A nanobody against an IrrE N-terminal-like domain

The target is an IrrE N-terminal-like domain-containing protein from Bacteroidota, or possibly one domain of it: MTKTIKNGQELAQAVVEQYGTTDPFLLAELAGIKVDYARWHPLSWGEYDSRSRSICLNLNAPIPLTEVLGHELGHYFAGEMMGRKCKRDEELIAGDFVQQLQFYCLSSNG

The starting binder is a 125-residue nanobody: QVQLVESGGGSVQAGGSLRLSCAASGSISDFRALGWFRQAPGKEREGVAALHLSYGAPYYADSVKGRFTVSLDNAKNTVYLQMNSLKPEDTALYYCAAKPRRSYGDSGSPDIDYWGQGTQVTVSA

Structure prediction before any mutation:
């Protein structure tokens, strides 16, 4: 019986178990997600397009692009592993997902 | 339907301070990002400061870093721009802007969905 994923923390756990990495760029590669770059206004740091299976990252973002990519991958994996959610829940799931990936990364360093 | 209403603009001498407010008609939790843009006469609109509600750090344009602070009050559905050490080159019409949360499966877009009417800031030498 497969484990039901209920939140972004459990989503991150399932993704790391499946792909064997916490690195968002390697996760994108292994998941077949195209990563592109642009310079946009500051309200858009990254955009995921499920139709083209691509993520575009804003080079002007004030945080590491790995964090932006992790957030957008949260949208992708939530759709693939949890089914479609309302837009508010999915944004919270994506945020928790990237925070959990960062936690794993810091724990493995320490 | 979301409305954004700016206030707090005015005239000030160089070195002075102003605080802009942007009240949103809906819940702030319905947005993924809110922020401030400005446009001086004869110039293109530029981003000044922004908050992403899922990320931990604000954005600031290089020209305002250390002088401007963007913040959010969820209880009041209001985003603020505290402007200190104002310079004549900060003179502009300041706009509040917002992007709504989007569901998984929608095509992503950098377009901005909601704009306020603008509030004028004038800084005298």
């Amino acid at each position: 019986m497969t484990k039901t994923i209920k939140n972004g923390q459990e989503l991150a756990q399932a993704v790391v178990e499946q792909y064997g990495t916490t690195d968002p760029f390697l996760l994108a590669e292994l998941a077949g997600i195209k990563v592109d770059y642009a310079r946009w206004h500051p309200l858009s740091w990254g955009e995921y397009d499920s139709r083209s299976r691509s993520i575009c990252l804003n080079l002007n973002a004030p945080i590491p692009l790995t964090e932006v990519l992790g957030h957008e991958l949260g949208h992708y994996f939530a759709g693939e592993m949890m089914g479609r959610k309302c837009k508010r829940d999915e944004e919270l799931i994506a945020g928790d997902f990237v925070q959990q990936l960062q936690f794993y990364c810091l724990s493995s360093n320490g | 339907q979301v409305q954004l209403v700016e206030s707090g603009g005015g005239s000030v001498q160089a070195g002075g301070s102003l605080r802009l407010s942007c009240a949103a008609s809906g819940s702030i939790s319905d947005f993924r990002a809110l922020g401030w843009f400005r446009q001086a006469p004869g110039k293109e609109r530029e981003g000044v400061a922004a908050l992403h509600l899922s990320y931990g750090a604000p954005y600031y344009a290089d020209s305002v870093k250390g002088r401007f602070t963007v913040s959010l009050d969820n209880a009041k559905n209001t985003v603020y721009l505290q402007m200190n050490s104002l310079k004549p080159e900060d003179t502009a019409l300041y706009y509040c802007a917002a992007k709504p949360r989007r569901s998984y499966g929608d095509s992503g877009s950098p377009d901005i969905d909601y704009w306020g009417q603008g509030t004028q800031v004038t800084v005298s030498a």

The target's site comprises a loop from His41 to Trp45, the adjoining strand, a helix bearing His71 and Glu72, and a charged stretch from Lys87 to Glu91. Numbering is sequential along each chain and follows no antibody scheme, and all substitutions are in the binder. Every structure and effect on binding here is a model's prediction, plausible perhaps, but unmeasured.

The first candidate changes alanine 50 to tyrosine in CDR2, with arginine 101 to tyrosine and proline 110 to aspartate in CDR3. It is far inferior to the start by the score. The original residues touch the target's Pro42, its charged stretch, and its Trp40 and His41, respectively. The model cannot place the variant reliably, and no single substitution can be blamed.

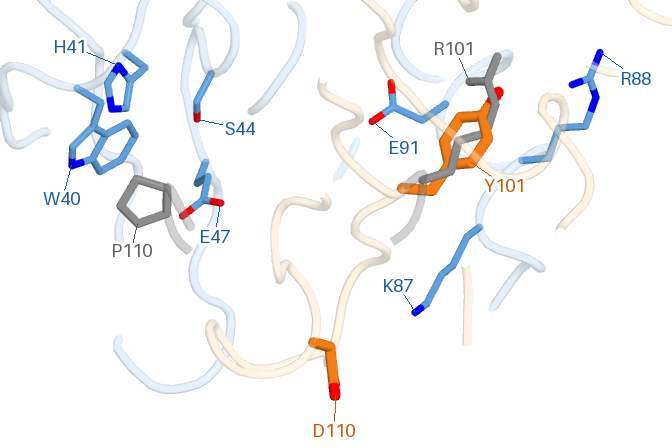
Arginine 101 to tyrosine and proline 110 to aspartate near target Trp40, His41, Lys87, Arg88 and Glu91, with old side chains gray, new ones orange and target residues blue. The close-ups each come from a single predicted structure, whose polar contacts are dashed; some don't hold up in repeat predictions, and the text doesn't count them.

Histidine 52 to tyrosine, arginine 102 to glutamine and isoleucine 112 to leucine together are inferior by the score. Tyr52 keeps contact with the target's Trp45 and forms new hydrogen bonds, but loses Leu43. The binder's Leu112, Ala33 and Lys99 also leave Leu43, while Gln102 remains peripheral. Uncovering that hydrophobic side chain may cost more than the polar gains repay.

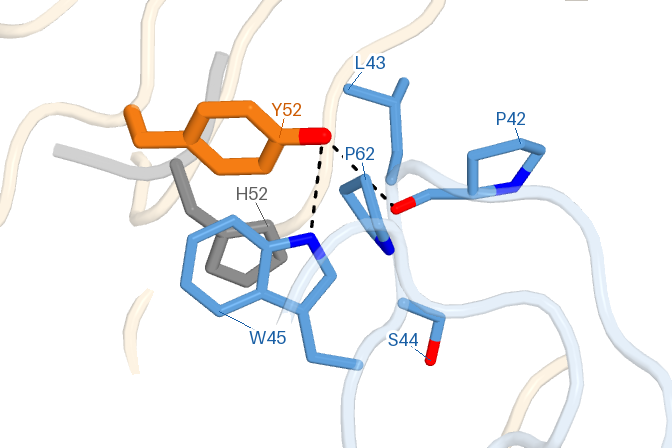
Histidine 52 to tyrosine beside target Pro42, Leu43 and Trp45.

Serine 29 to asparagine, in CDR1, leaves the score essentially level. The longer side chain rests against the target's Arg88, which serine only grazes, but the contact brings no evident benefit and serine stays.

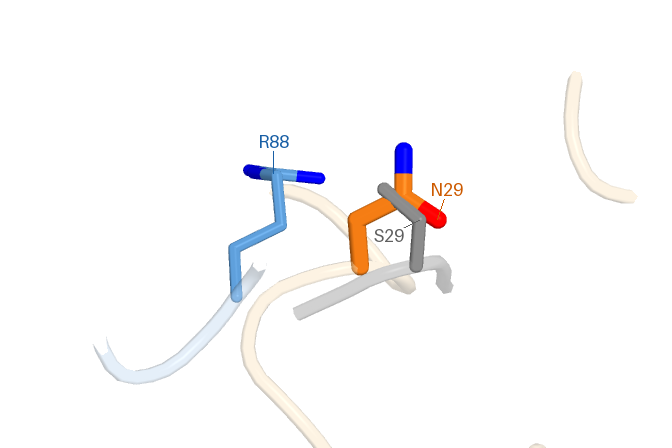
Serine 29 to asparagine beside target Arg88.

A candidate combining alanine 98 to leucine, tyrosine 104 to leucine and glycine 108 to serine, all in CDR3, is far inferior by the score and has no dependable binding geometry. Positions 98 and 108 begin with marginal contacts, whereas Tyr104 lies against the target's Tyr48, His75, Tyr76 and Gly79. Losing that broad ring is a plausible cause, though it is not tested alone.

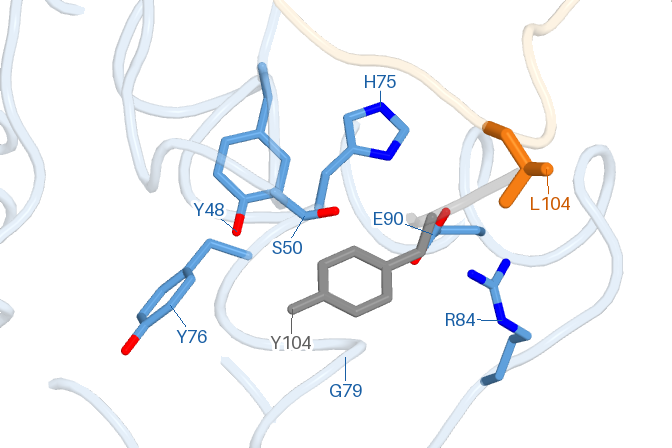
Tyrosine 104 to leucine, laid onto the earlier design's pose, among target Tyr48, His75, Tyr76 and Gly79.

With serine 103 to aspartate, the score is about unchanged. Serine touches the target's Lys87, so an acid might be expected to pair there, but Asp103 finds no lasting partner. The neighbouring Tyr104 also loses contacts with the target's Tyr76 and Glu90. The starting sequence remains the working design.

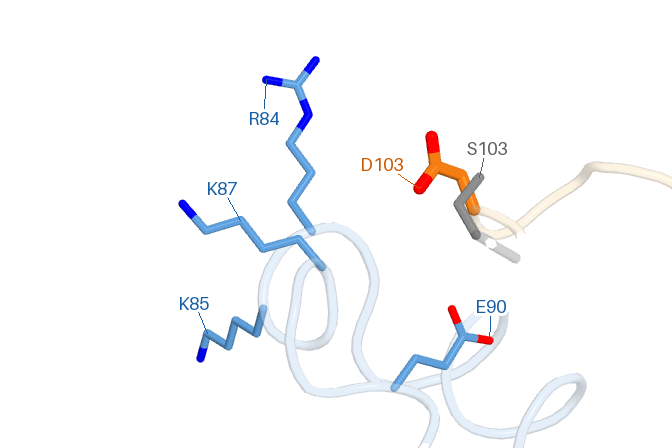
Serine 103 to aspartate near target Lys87 and Glu90.

Changing alanine 33 to valine, glycine 105 to asparagine and glycine 108 to alanine gives a far inferior score. Beforehand, Ala33 sits against the target's Leu43, and the backbone of Gly105 hydrogen-bonds to the target's Ser50. No reliable complex emerges afterwards. Crowding at Leu43 is one possibility, but the three effects cannot be separated.

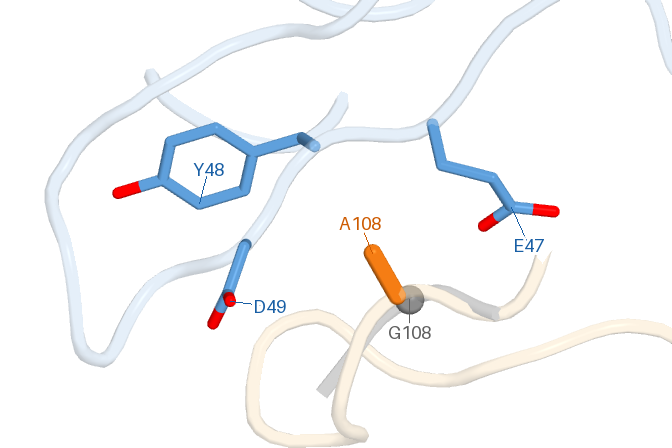
Glycine 108 to alanine beside target Glu47, Tyr48 and Asp49.

Serine 107 to aspartate, in CDR3, is superior by the score and enters the working design. A hydrogen bond to the target's Asp49 gives way to a salt bridge with its Arg51, which apparently outweighs having two acids close together. Elsewhere, the binder's Asp106 gains a salt bridge to target Lys87, and Arg102 a hydrogen bond to the backbone of target Gly46, so the benefit may be spread along the loop.

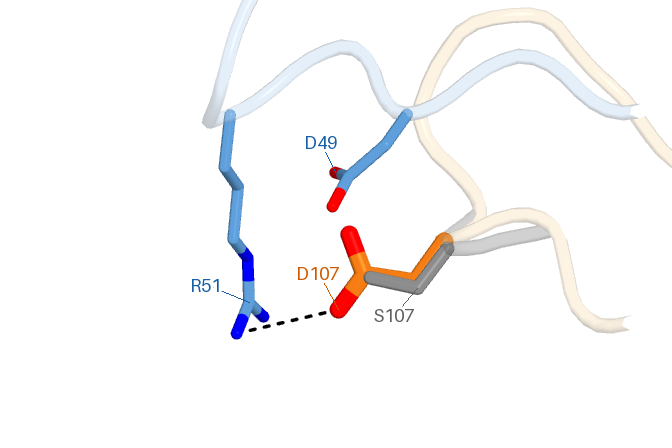
Serine 107 to aspartate beside target Asp49 and Arg51.

Next door, aspartate 106 to tyrosine is far inferior to this working design by the score. The salt bridge to the target's Lys87 disappears, and the ring only brushes its Ser50. The binder's Arg102 also gives up the target's Gly46 and Glu72, which pass to Arg32. This lone substitution suggests that the acid helps hold CDR3 in position.

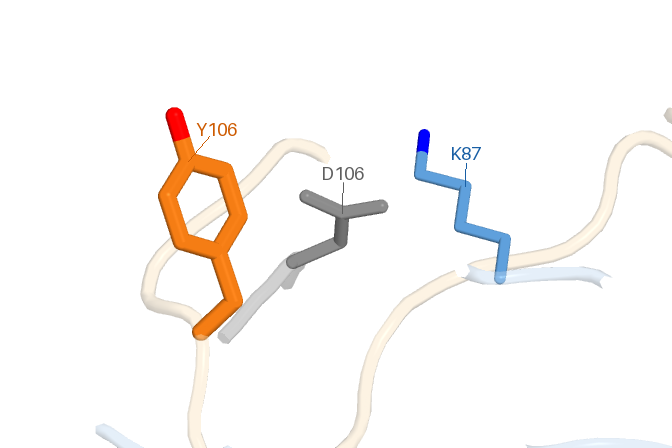
Aspartate 106 to tyrosine near target Lys87.

Serine 54 to threonine, in CDR2, is paired with alanine 97 to glutamine, at the base of CDR3, and the score is far inferior. Ser54 hydrogen-bonds to the target's Glu91, while Ala97 lies at the fringe of its Leu43. Threonine retains a hydroxyl, but both replacements add bulk, which may be why the model finds no convincing fit.

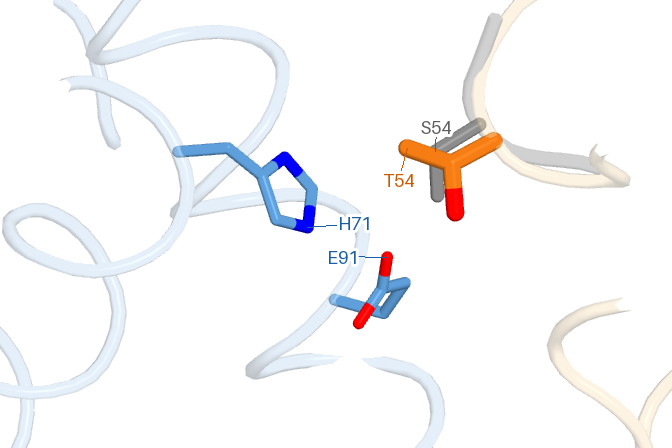
Serine 54 to threonine, laid onto the earlier design's pose, near target His71 and Glu91.

Aspartate 111 to proline proves inferior by the score. Either residue merely skims the target's His41, so the explanation probably lies in proline's constraint on the CDR3 backbone. The binder's Arg102, Asp106 and Gly108 lose their links to the target's Gly46, Lys87 and Tyr48, respectively. New salt bridges from Arg32 to the target's Glu72 and Glu91 do not compensate.

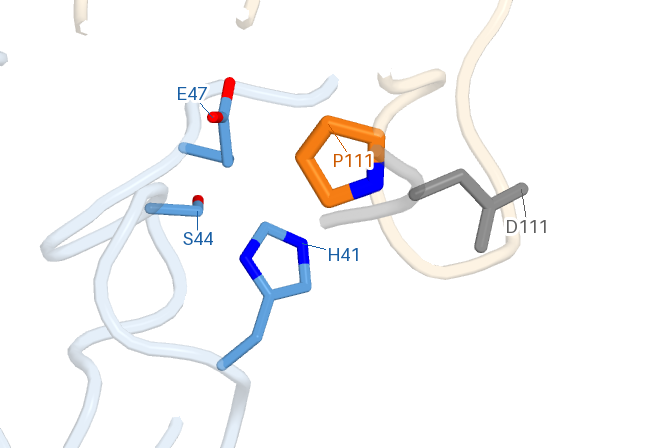
Aspartate 111 to proline near target His41, Ser44 and Glu47.

In CDR1, arginine 32 to leucine with alanine 33 to methionine is far inferior by the score. Leucine cannot reproduce the arginine's salt bridge to the target's Glu47, and methionine puts a long chain where a methyl group meets its Leu43. Either could explain why the modelled binding position becomes uncertain.

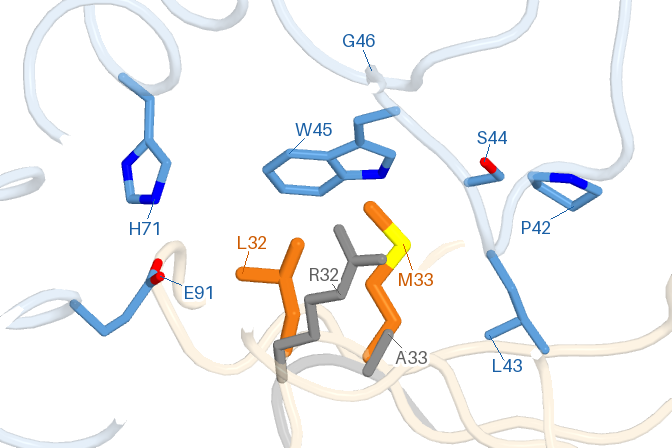
Arginine 32 to leucine and alanine 33 to methionine near target Leu43, Trp45, Gly46 and Glu91.

Glycine 105 to tyrosine and glycine 108 to serine make a candidate that is superior by the score, and both are carried forward. In place of a faint contact with the target's Ser50, Tyr105 lies along its Gly83, Arg84 and Lys87 and hydrogen-bonds to the backbone of Gly79 and Arg84. Ser108 keeps a bond to the target's Tyr48 backbone and adds one to Glu47. The gain may come from either, and shows that neither position requires glycine.

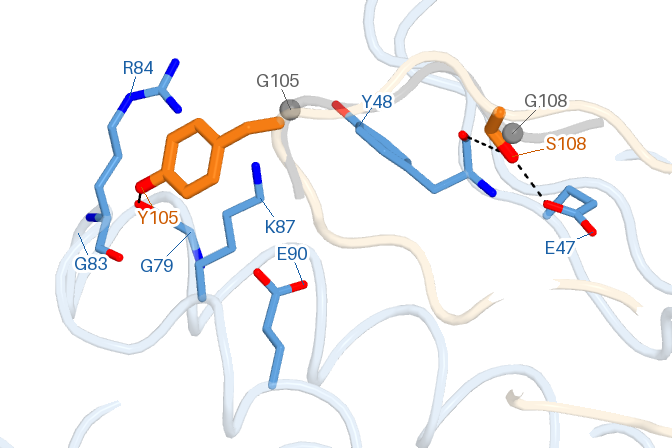
Glycine 105 to tyrosine and glycine 108 to serine among target Glu47, Tyr48, Gly79, Gly83, Arg84 and Lys87.

Arginine 101 to leucine, aspartate 111 to glycine and isoleucine 112 to valine are jointly inferior by the score. Leu101 touches the target's Lys87, Arg88 and Glu91, where arginine now reaches only Glu91. However, Gly111 and Val112 make no persistent contact, forfeiting the isoleucine's hold on the target's His41 and Leu43. Two binder links to target Glu47 also go.

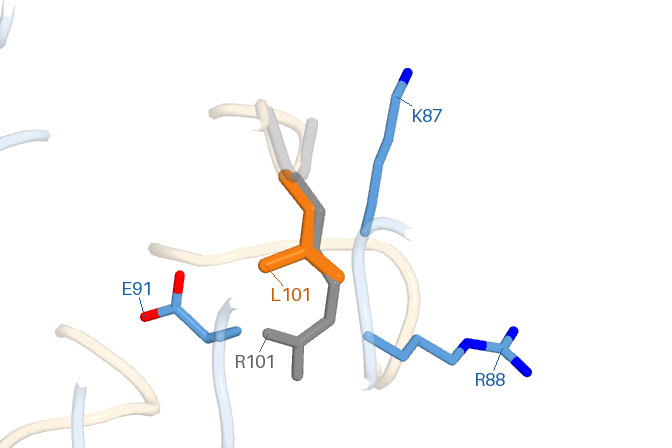
Arginine 101 to leucine near target Lys87, Arg88 and Glu91.

Another candidate joins arginine 101 to leucine with alanine 50 to valine and proline 58 to threonine. Superior by the score, it becomes the working design. Leu101 again meets the same three target residues, presumably along their aliphatic portions. Val50 covers the target's Leu43 as well as Pro42, although the binder's Ala33 loses Leu43, and Thr58 stays peripheral. The binder also gains polar links to target His71, Glu72 and Arg88. Credit cannot be divided, but Leu101 alone is unlikely to explain the preceding setback.

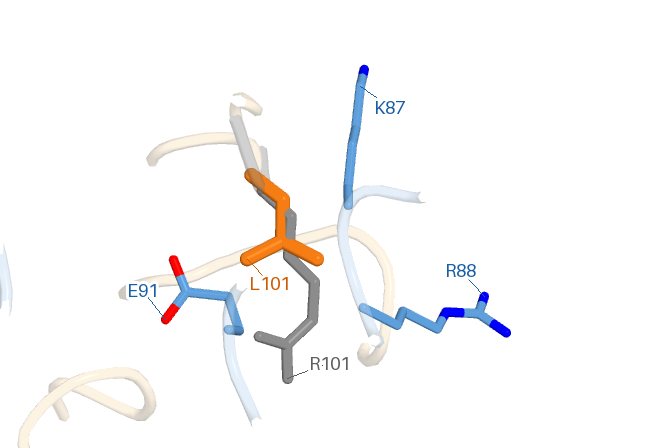
Arginine 101 to leucine beside target Lys87, Arg88 and Glu91.

Histidine 52 to valine, leucine 101 to glutamate and serine 109 to tryptophan yield a far inferior score and no trustworthy complex. Valine removes the ring facing the target's Trp45, glutamate brings a negative charge near its Glu91, and tryptophan adds bulk where serine has no regular partner. Any of these could contribute.

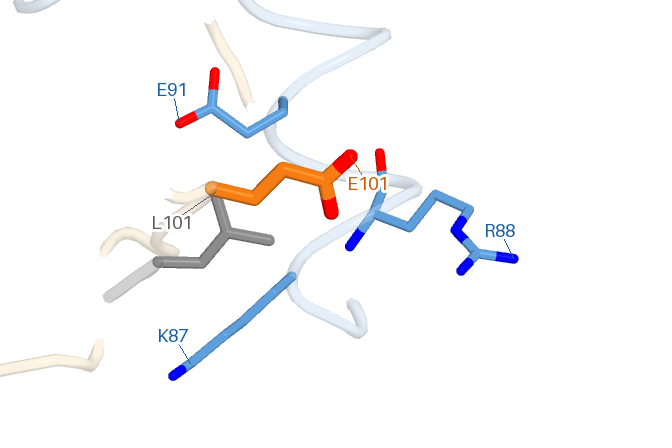
Leucine 101 to glutamate near target Lys87, Arg88 and Glu91.

By the score, serine 27 to glutamate with tyrosine 59 to glutamate is far inferior. Glu27 turns a slight contact with the target's Arg88 into a salt bridge. Glu59, however, keeps only the target's Trp45, losing Pro42 and Pro62, and the binder's Val50 slips off Pro42 too. A carboxylate is probably a poor substitute for an aromatic face against these prolines.

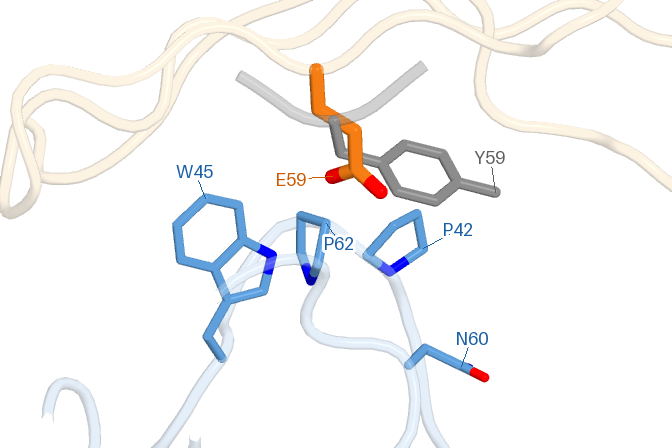
Tyrosine 59 to glutamate near target Pro42, Trp45 and Pro62.

The best design overall carries Val50, Thr58, Leu101, Tyr105, Asp107 and Ser108. It is far superior to the start by the score, and its interface is predicted with confidence: QVQLVESGGGSVQAGGSLRLSCAASGSISDFRALGWFRQAPGKEREGVAVLHLSYGATYYADSVKGRFTVSLDNAKNTVYLQMNSLKPEDTALYYCAAKPLRSYYDDSSPDIDYWGQGTQVTVSA

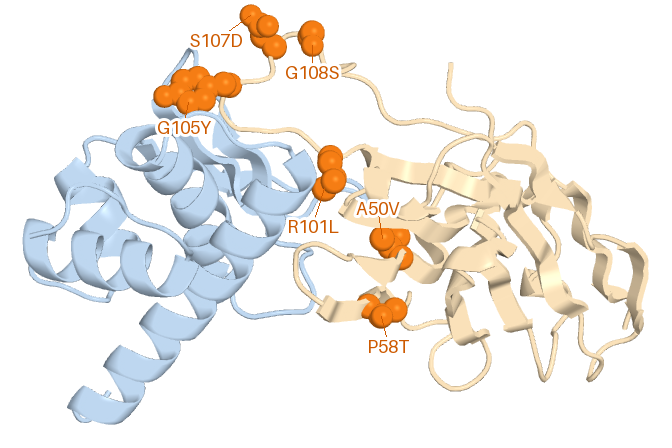
The whole final complex, with the target pale blue, the binder pale orange and side chains that differ from the start as orange spheres.

The predictions favor a binder that covers the target's Pro42, Leu43 and Trp45 with nonpolar and ring surfaces. Phe37, Val50, His52 and Tyr59 supply these, while Tyr55 extends the cover to the target's Ile63, Val68 and His71. In CDR3, the favored residues are tyrosines at 104 and 105, around the target's Gly79, and leucine at 101 against the charged stretch.

Around these contacts, the models favor matched charges: binder Arg32 with target Glu72, Lys99 with Glu47, Asp30 with Arg88, and Asp106 with Lys87. The binder's small Ser54 bonds to target Glu91. Aspartate at 107 helps when introduced, although its salt bridge is not among the final design's main contacts.

The clearest things to avoid, each tested alone, are tyrosine in place of Asp106 and proline at 111. Combined substitutions also argue, less firmly, against enlarging Ala33, shortening or reshaping Ile112, and removing the rings at 52, 59 or 104. An added salt bridge at the rim is not predicted to make up for lost cover on the target's hydrophobic loop.